# Editing a nanobody against a cupin barrel protein

The target is a Cupin 2 conserved barrel domain protein.

Target sequence: MHRDEFLAALSSEGFNEVVTVTREPNVALDLHAHPFEAKALILEGNLTIRTGRTDDDARTYSAGDVFHLAANIEHSEQYGPEGVSYLVGRK

Starting nanobody binder, numbered sequentially rather than by an antibody scheme: QVQLQESGGGLVQAGDSLRLSCAASGRTFSIKAMGWFRQAPGKEREFVAGIVISDRSYHYADFVKGRFTISRDNVKNTVYLQMNSLKPEDTAVYYCAAGANDDGRWGLGDMDYWGQGTQVTVSS

Structure prediction before any mutation:
Amino acid sequence: MHRDEFLAALSSEGFNEVVTVTREPNVALDLHAHPFEAKALILEGNLTIRTGRTDDDARTYSAGDVFHLAANIEHSEQYGPEGVSYLVGRK
Amino acid sequence: QVQLQESGGGLVQAGDSLRLSCAASGRTFSIKAMGWFRQAPGKEREFVAGIVISDRSYHYADFVKGRFTISRDNVKNTVYLQMNSLKPEDTAVYYCAAGANDDGRWGLGDMDYWGQGTQVTVSS
């Protein structure tokens, strides 16, 4: 998905503020949840989000991919060997 | 109580670089996010860049477009804003801000502490 297309989608869906986030290479975040919904477009690098108890519940997102997490969904995150950069909206 | 002290502002020409520093002192263990906002004459204060300390993420307003880089000295509770390729529209007072909220929100109401500001002026 292209940046302009993604930003238009965020606006139409009520995501008010959008920022670019970067993460350091090979960092992991343990299981956690957020009280907000998040939608993000991967710009560079990759990240893996796990929402379940097994590797089958993991998904890796790379440049051009979009991830979407509902509020209060428990998940963990792993950033790739080049880190990750993504454009994110929250509500 | 937390105090924030900015330094490094000044007058430069378009295309130049500047590096801003913000040192935090006081009860700094409560700080989970630190960053920079700016206010140009006649405009509202706006987010520039920030670090969420707890997850080591680096956040940038869209207008930065890779020209600015935020970094942190883990030992000194100091954040830096490296500003490259400065333009006249970057002219503003730059404020350091810090807060106890680590959820990655950078609204004015999400910050608990503010510095006095440092002037950056970019001449054409």
């Amino acid at each position: 998905m292209h940046r302009d297309e993604f930003l238009a989608a965020l606006s139409s869906e009520g995501f008010n503020e959008v920022v670019t986030v970067t993460r350091e290479p090979n960092v992991a975040l343990d299981l956690h949840a957020h009280p907000f919904e998040a939608k993000a477009l991967i710009l560079e690098g990759n990240l893996t989000i796990r929402t379940g108890r097994t590797d089958d519940d993991a998904r890796t997102y790379s440049a051009g991919d979009v991830f979407h997490l509902a509020a209060n969904i428990e998940h963990s995150e792993q950033y790739g060997p080049e880190g990750v950069s993504y454009l994110v909206g929250r509500k | 109580q937390v105090q924030l002290q900015e330094s490094g502002g000044g007058l430069v020409q378009a295309g130049d670089s500047l590096r801003l520093s913000c040192a935090a002192s006081g009860r700094t263990f409560s700080i989970k996010a630190m960053g920079w906002f700016r206010q140009a004459p006649g405009k509202e204060r706006e987010f520039v860049a920030g670090i969420v300390i707890s997850d080591r993420s680096y956040h940038y307003a869209d207008f930065v477009k890779g020209r600015f880089t935020i970094s942190r000295d883990n030992v000194k509770n100091t954040v830096y804003l490296q500003m490259n390729s400065l333009k006249p529209e970057d002219t503003a007072v730059y404020y350091c801000a810090a807060g106890a909220n680590d959820d990655g929100r950078w609204g004015l109401g999400d910050m608990d502490y503010w510095g006095q500001g440092t002037q950056v002026t970019v001449s054409s």

Every structure and binding outcome here is computed, not measured.

## 1. R105K

Binder R105, in the CDR3 loop, only grazes target F36 and R90. Does R105K strengthen predicted binding?

Result: No, predicted binding gets much weaker, and the starting design remains the parent, the best design so far. The candidate cannot be placed reliably on the target. Lysine keeps the charge, so arginine's flat guanidinium group may matter, but such light contacts do not explain the loss.

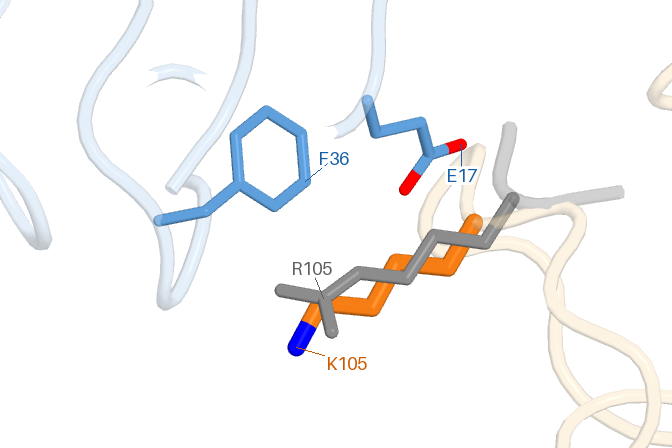
R105K near target E17 and F36, with the old side chain gray, the new one orange and target residues blue. In every panel, a dashed line is a polar contact in that particular model; the text goes by what most predictions agree on, which may be fewer bonds.

## 2. D55N, Y58K, H59F

In the binder's CDR2 loop, D55 forms a salt bridge with target R23, Y58 hydrogen-bonds to target T22 and E24, and H59 rests against target V21. Might the D55N, Y58K, H59F candidate bind more poorly?

Result: Yes, far poorer binding is expected. No dependable complex emerges. Losing the charge that pairs with target R23 may contribute, though the edits cannot be separated.

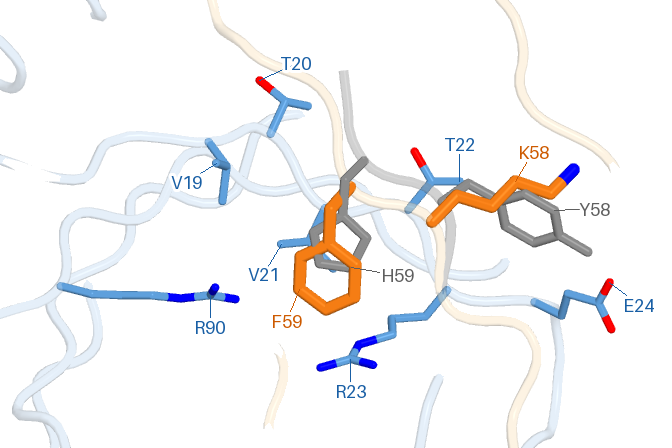
Y58K and H59F with target V21, T22 and E24.

## 3. D55V, S57W, H59F

Binder D55 and S57 both meet target R23, while binder H59 leans on target V21. What verdict would you give D55V, S57W and H59F together?

Result: Unfavourable; predicted binding drops sharply. The binder's placement is uncertain. Valine cannot form a salt bridge, and tryptophan may be too bulky for serine's place.

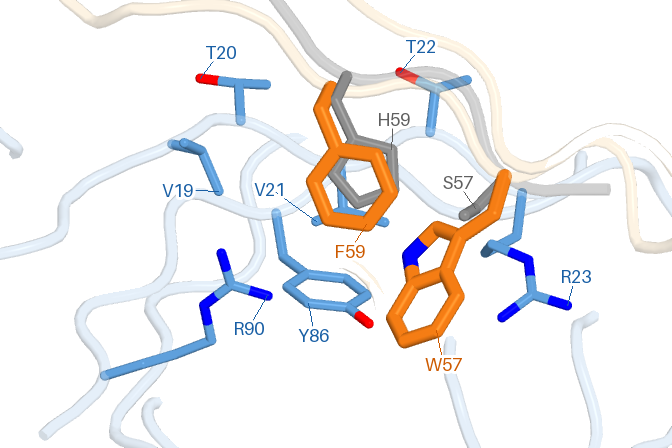
S57W and H59F beside target V21, T22 and R23.

## 4. D55R, Y58N, R105W

Binder D55 pairs with target R23, binder Y58 lies against target T22 and E24, and binder R105 brushes target F36 and R90. What would you expect D55R, Y58N and R105W to do to binding?

Result: Probably weaken it greatly, according to the prediction. No trustworthy arrangement is found. D55R would put a positive charge beside target R23, one plausible problem among several.

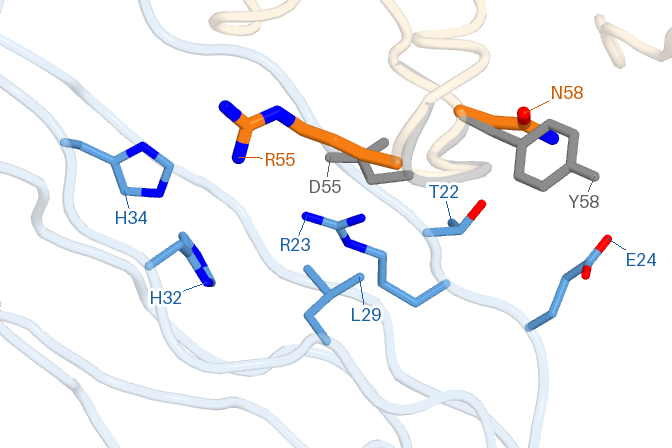
Y58N and D55R, laid onto the parent's pose, near target T22, R23 and E24.

## 5. S57G, D103N, G104S

Binder S57 sits against target R23. In CDR3, binder D103 touches target F36, and the backbone of binder G104 hydrogen-bonds to target R90. Were the binder to carry S57G, D103N and G104S, how would it fare against the parent?

Result: Likely better, with stronger predicted binding. This candidate becomes the parent, carrying all three edits forward.

Binder S104 keeps the backbone bond and adds contact with target F36, while binder G57 and N103 touch the target only lightly. Target R90 also gains a hydrogen bond from binder H59 and packing from binder R105. A closer fit around target F36 and R90 may explain the gain, but no single edit can be credited.

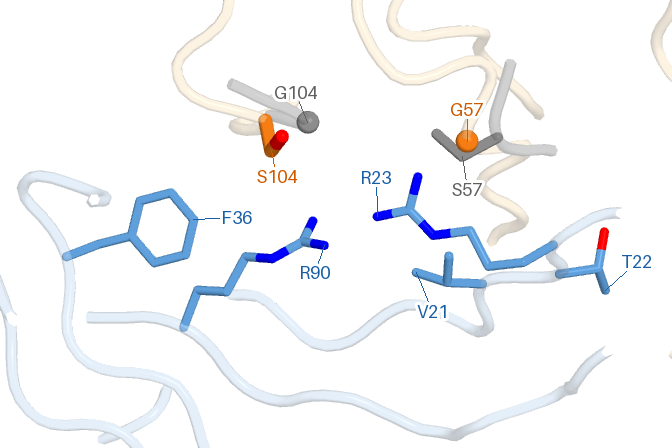
G104S and S57G with target R23, F36 and R90.

## 6. G57K, W106Q, D110N

Binder G57 skims target T22 and R23. Target E17 hydrogen-bonds to the backbone of binder W106 and lies near the like charge of binder D110. Could G57K, W106Q and D110N give a tighter hold?

Result: No, a much looser hold is predicted. The modelled complex is unreliable. Any relief from neutralising binder D110 may be outweighed by losing the tryptophan or placing lysine near target R23.

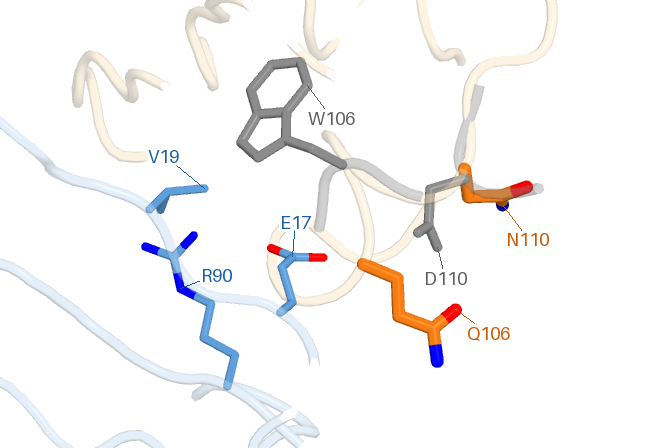
W106Q and D110N, overlaid on the parent's pose, with target E17, V19 and R90.

## 7. Y58T, S104G, R105W

Binder Y58 bonds to target T22 and E24. Binder S104 and R105 both contact target F36 and R90, and the arginine also forms a salt bridge with target E17. Do Y58T, S104G and R105W strengthen predicted binding?

Result: No, computed binding gets far weaker. The new contacts cannot be established. Tryptophan cannot keep the salt bridge, and threonine is probably too short to replace tyrosine at target E24.

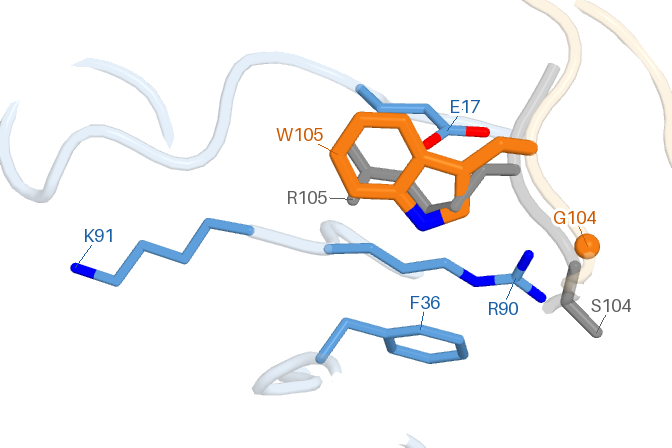
R105W and S104G near target E17, F36 and R90.

## 8. R56Y, G57A, Y58H

Target E24 takes a salt bridge from binder R56 and a hydrogen bond from binder Y58. Between them, binder G57 grazes target T22 and R23. Might R56Y, G57A and Y58H make binding poorer?

Result: Yes, much poorer binding is expected. The candidate finds no convincing position, possibly because these partners of target E24 change at once.

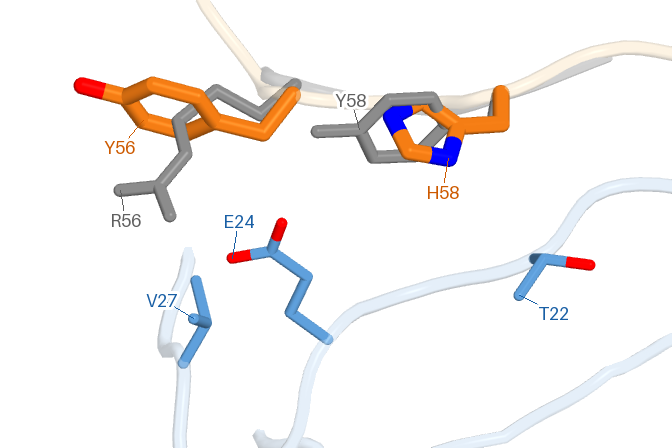
Y58H and R56Y beside target T22, E24 and V27.

## 9. D55G

Binder D55 holds target R23 through a salt bridge and a backbone hydrogen bond, and rests on target L29. What verdict would you give D55G alone?

Result: Unfavourable; predicted binding falls steeply. Glycine keeps the backbone bond but loses the salt bridge and the packing, and binder S104 loses its contact with target F36. New contacts from binder S54 to target R23 and from binder R56 to target E24 do not compensate. This isolated edit suggests that the aspartate side chain itself matters.

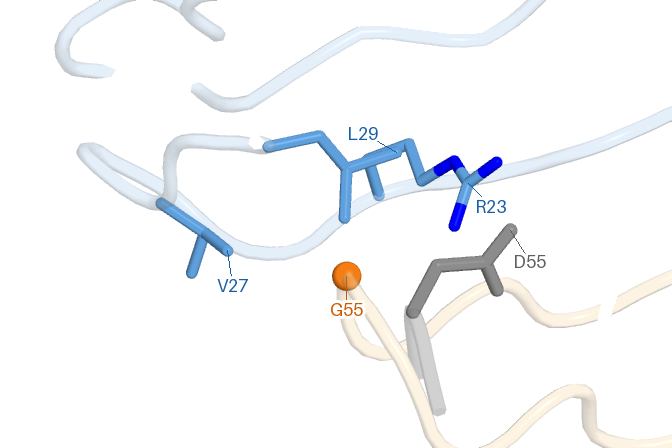
D55G with target R23, V27 and L29.

## 10. R56K, N103L, S104D

Binder R56 pairs with target E24, binder N103 brushes target P35 and F36, and binder S104 contacts target F36 and R90. What would you expect R56K, N103L and S104D to do to binding, if anything?

Result: Probably weaken it; the prediction is plainly worse. Binder D104 gains a salt bridge to target R23, and binder L103 settles against target P35. However, binder K56 touches target E24 without a salt bridge, binder D55 loses its backbone bond, and CDR3 gives up packing against target F36 and R90. The new contacts seem to cost more than they add.

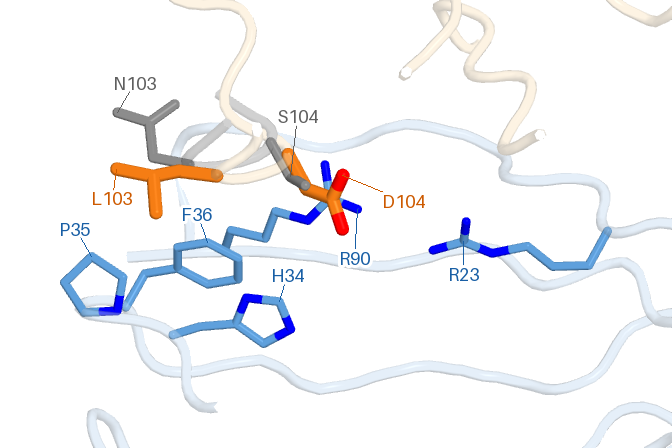
S104D and N103L near target R23, P35, F36 and R90.

## 11. D55G, G57S, A100D

Binder D55 pairs with target R23, which binder G57 touches lightly. Binder A100, in CDR3, has no consistent target contact. With D55G, G57S and A100D, how would the binder fare relative to the parent?

Result: Likely far worse in predicted binding. Binder S57 lies against target R23 and hydrogen-bonds to it, but binder G55 retains only glancing contacts and binder D100 remains unengaged. Serine apparently cannot make up for the missing salt bridge.

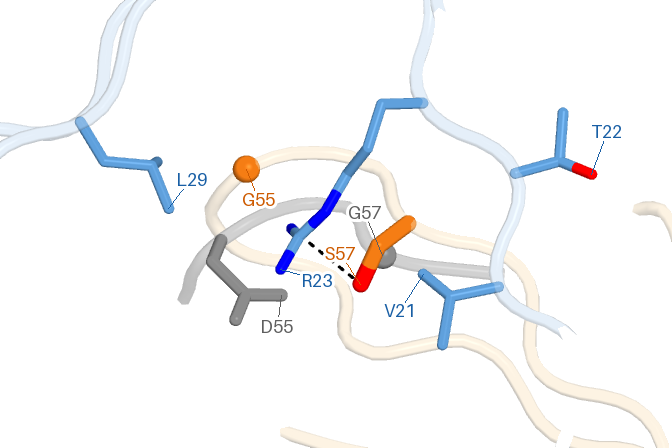
D55G and G57S beside target T22, R23 and L29.

## 12. G57E, H59E, R105E

Binder G57 skims target T22 and R23, binder H59 contacts target V21 and R90, and binder R105 lies against target E17, F36 and R90. Could G57E, H59E and R105E tighten the hold?

Result: No, the modelled hold is much looser. No credible docking appears. Although target arginines lie nearby, R105E would turn attraction to target E17 into repulsion, which may be part of the cause.

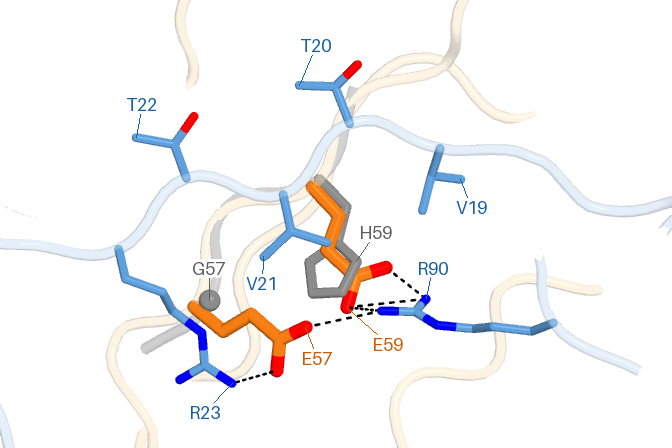
H59E and G57E with target V21, R23 and R90.

## 13. G57V, Y58W, R105H

Binder G57 and Y58 run alongside target T22 to E24, while binder R105 pairs with target E17. Do G57V, Y58W and R105H strengthen predicted binding?

Result: No, predicted binding becomes far weaker. The geometry of the complex is unresolved. Histidine, shorter and mostly neutral, is probably a poor substitute for arginine, and the larger CDR2 residues may crowd the target strand.

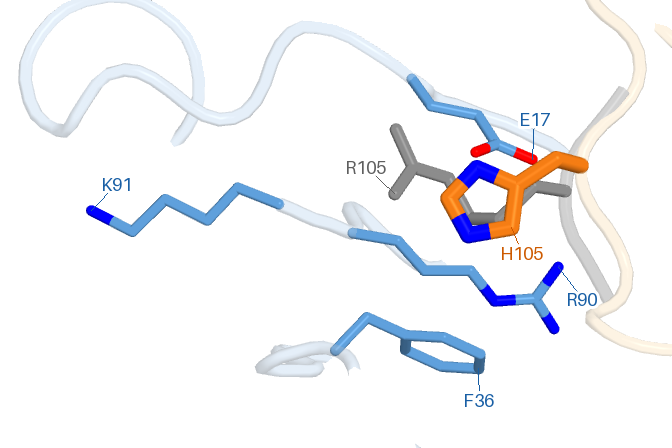
R105H near target E17, F36 and R90.

## 14. D55S, N103D, W106L

Binder D55 bridges to target R23, binder N103 grazes target P35 and F36, and the backbone of binder W106 bonds to target E17. Might the D55S, N103D, W106L candidate bind more poorly?

Result: Yes, far poorer binding is expected. Its position on the target is doubtful. Removing the charge at binder position 55 is a likely contributor, as in candidate 9, though the other edits may add to the loss.

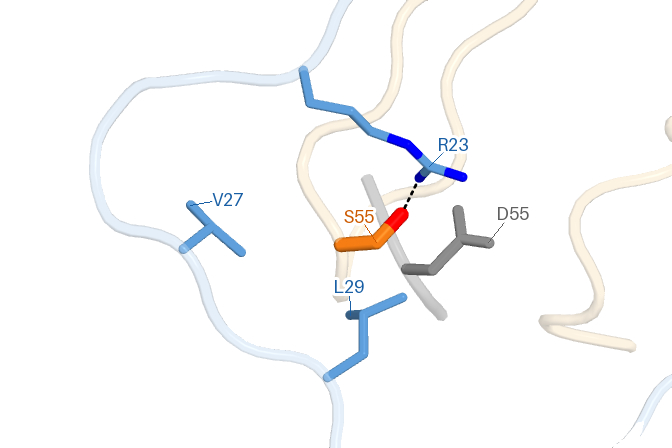
D55S with target R23, V27 and L29.

## 15. D55G, H59Y, S104R

Binder D55 pairs with target R23. Binder H59 and S104 both bond to target R90 and rest on target V21 and F36, respectively. What verdict would you give D55G, H59Y and S104R?

Result: Unfavourable; computed binding goes down sharply. The binder shifts, its Y59 hydrogen-bonds to target R23 instead of R90, and its R105 stops packing against target R90. Binder R104 keeps the backbone bond but brings positive charge close to target R23. That arginine thus loses an acidic partner and gains a basic neighbour, probably a costly exchange.

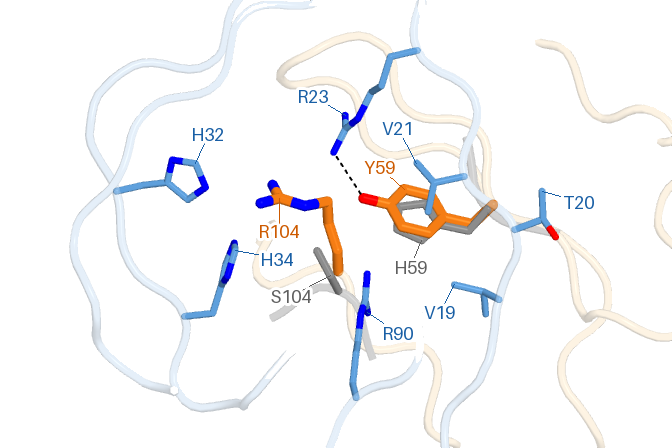
S104R and H59Y beside target V21, R23 and R90.

## 16. H59K, N103M, W106E

Binder H59 contacts target V21 and R90, binder N103 lightly meets target P35 and F36, and binder W106 bonds through its backbone to target E17. What would you expect H59K, N103M and W106E to do to binding?

Result: Probably weaken it, by a large predicted margin. No reliable binding mode emerges. Repulsion is plausible, with lysine near target R90 and glutamate near target E17.

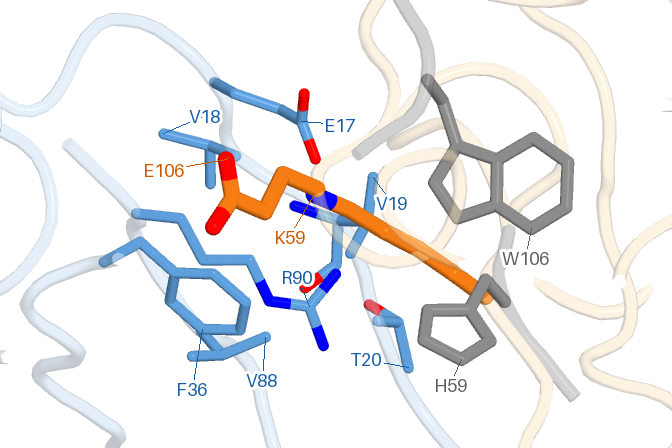
H59K and W106E, superimposed on the parent's pose, with target E17, V19 and R90.

## 17. R56A

Binder R56 forms a salt bridge with E24, in a target loop. Were the binder to carry R56A, how would it compare with the parent?

Result: Likely much worse in modelled binding. Binder A56 merely brushes target R23. Alanine has neither the reach nor the charge to pair with target E24, so the lost salt bridge is the likely cause. This also fits candidate 10, where lysine failed to keep the bridge.

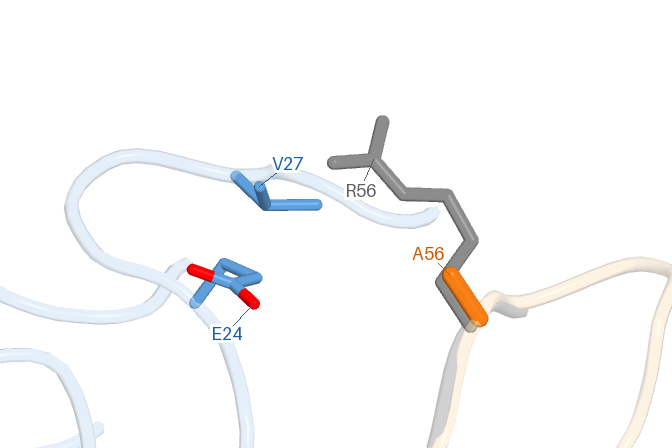
R56A near target E24 and V27.

## 18. G107A

Binder G107, in CDR3, makes only faint contact with target E17. Could G107A give the binder a tighter hold?

Result: No, a far looser hold is predicted. Alanine makes no lasting target contact, and its neighbours suffer. Binder S104 and R105 lose their packing against target F36 and R90, respectively, and binder W106 loses its backbone bond to target E17. Glycine may permit a loop shape that even a methyl group disturbs.

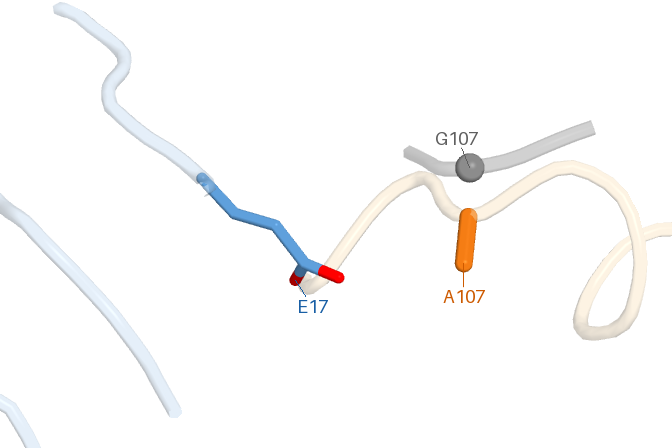
G107A beside target E17.

## 19. D110Y

Binder D110, in CDR3, sits close to target E17, and both are negatively charged. Does D110Y strengthen predicted binding?

Result: Yes, predicted binding is stronger, and the edit is kept in the new parent. Binder Y110 has no persistent target contact, so the gain probably comes from removing repulsion. D110N also removed this charge in candidate 6, but its companion edits may have masked any benefit. Whether tyrosine itself matters remains open.

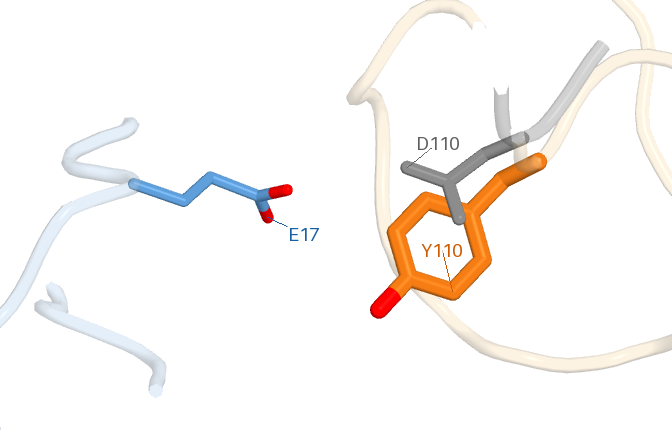
D110Y near target E17.

## What does this target want from a binder?

The best design carries S57G, D103N, G104S and D110Y. It is predicted to bind far better than the starting design, with a confidently modelled interface.

Final sequence: QVQLQESGGGLVQAGDSLRLSCAASGRTFSIKAMGWFRQAPGKEREFVAGIVISDRGYHYADFVKGRFTISRDNVKNTVYLQMNSLKPEDTAVYYCAAGANDNSRWGLGYMDYWGQGTQVTVSS

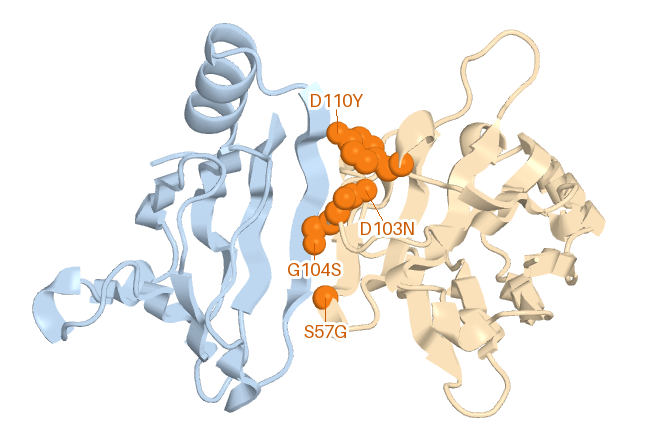
The whole final complex, with the target pale blue, the binder pale orange and side chains that differ from the start as orange spheres.

In CDR2, the predictions favour complementary charges: aspartate at binder position 55 for target R23, and arginine at 56 for target E24. Single edits support both. Binder Y58 and Y60 pair backbone to backbone with target T22 and T20, while binder H59 links target V21 and R90. Keeping binder Y58 and H59 looks prudent, though neither was changed alone. The framework contacts of binder F47 with target V19 and binder D62 with target R3 are untested.

In CDR3, the predictions favour arginine at binder position 105, which in the final design meets target N16, E17, F36 and R90. Binder S104 against target F36 and binder W106 against target E17 complete this patch, though their separate contributions are unknown. Glycine at binder position 107 appears to support the loop, and uncharged tyrosine is preferred to aspartate at 110.

The predictions argue against breaking the CDR2 salt bridges, placing positive charge beside target R23, or leaving negative charge near target E17. They also argue against assuming that conservative edits are safe, since R105K and G107A each greatly weaken predicted binding.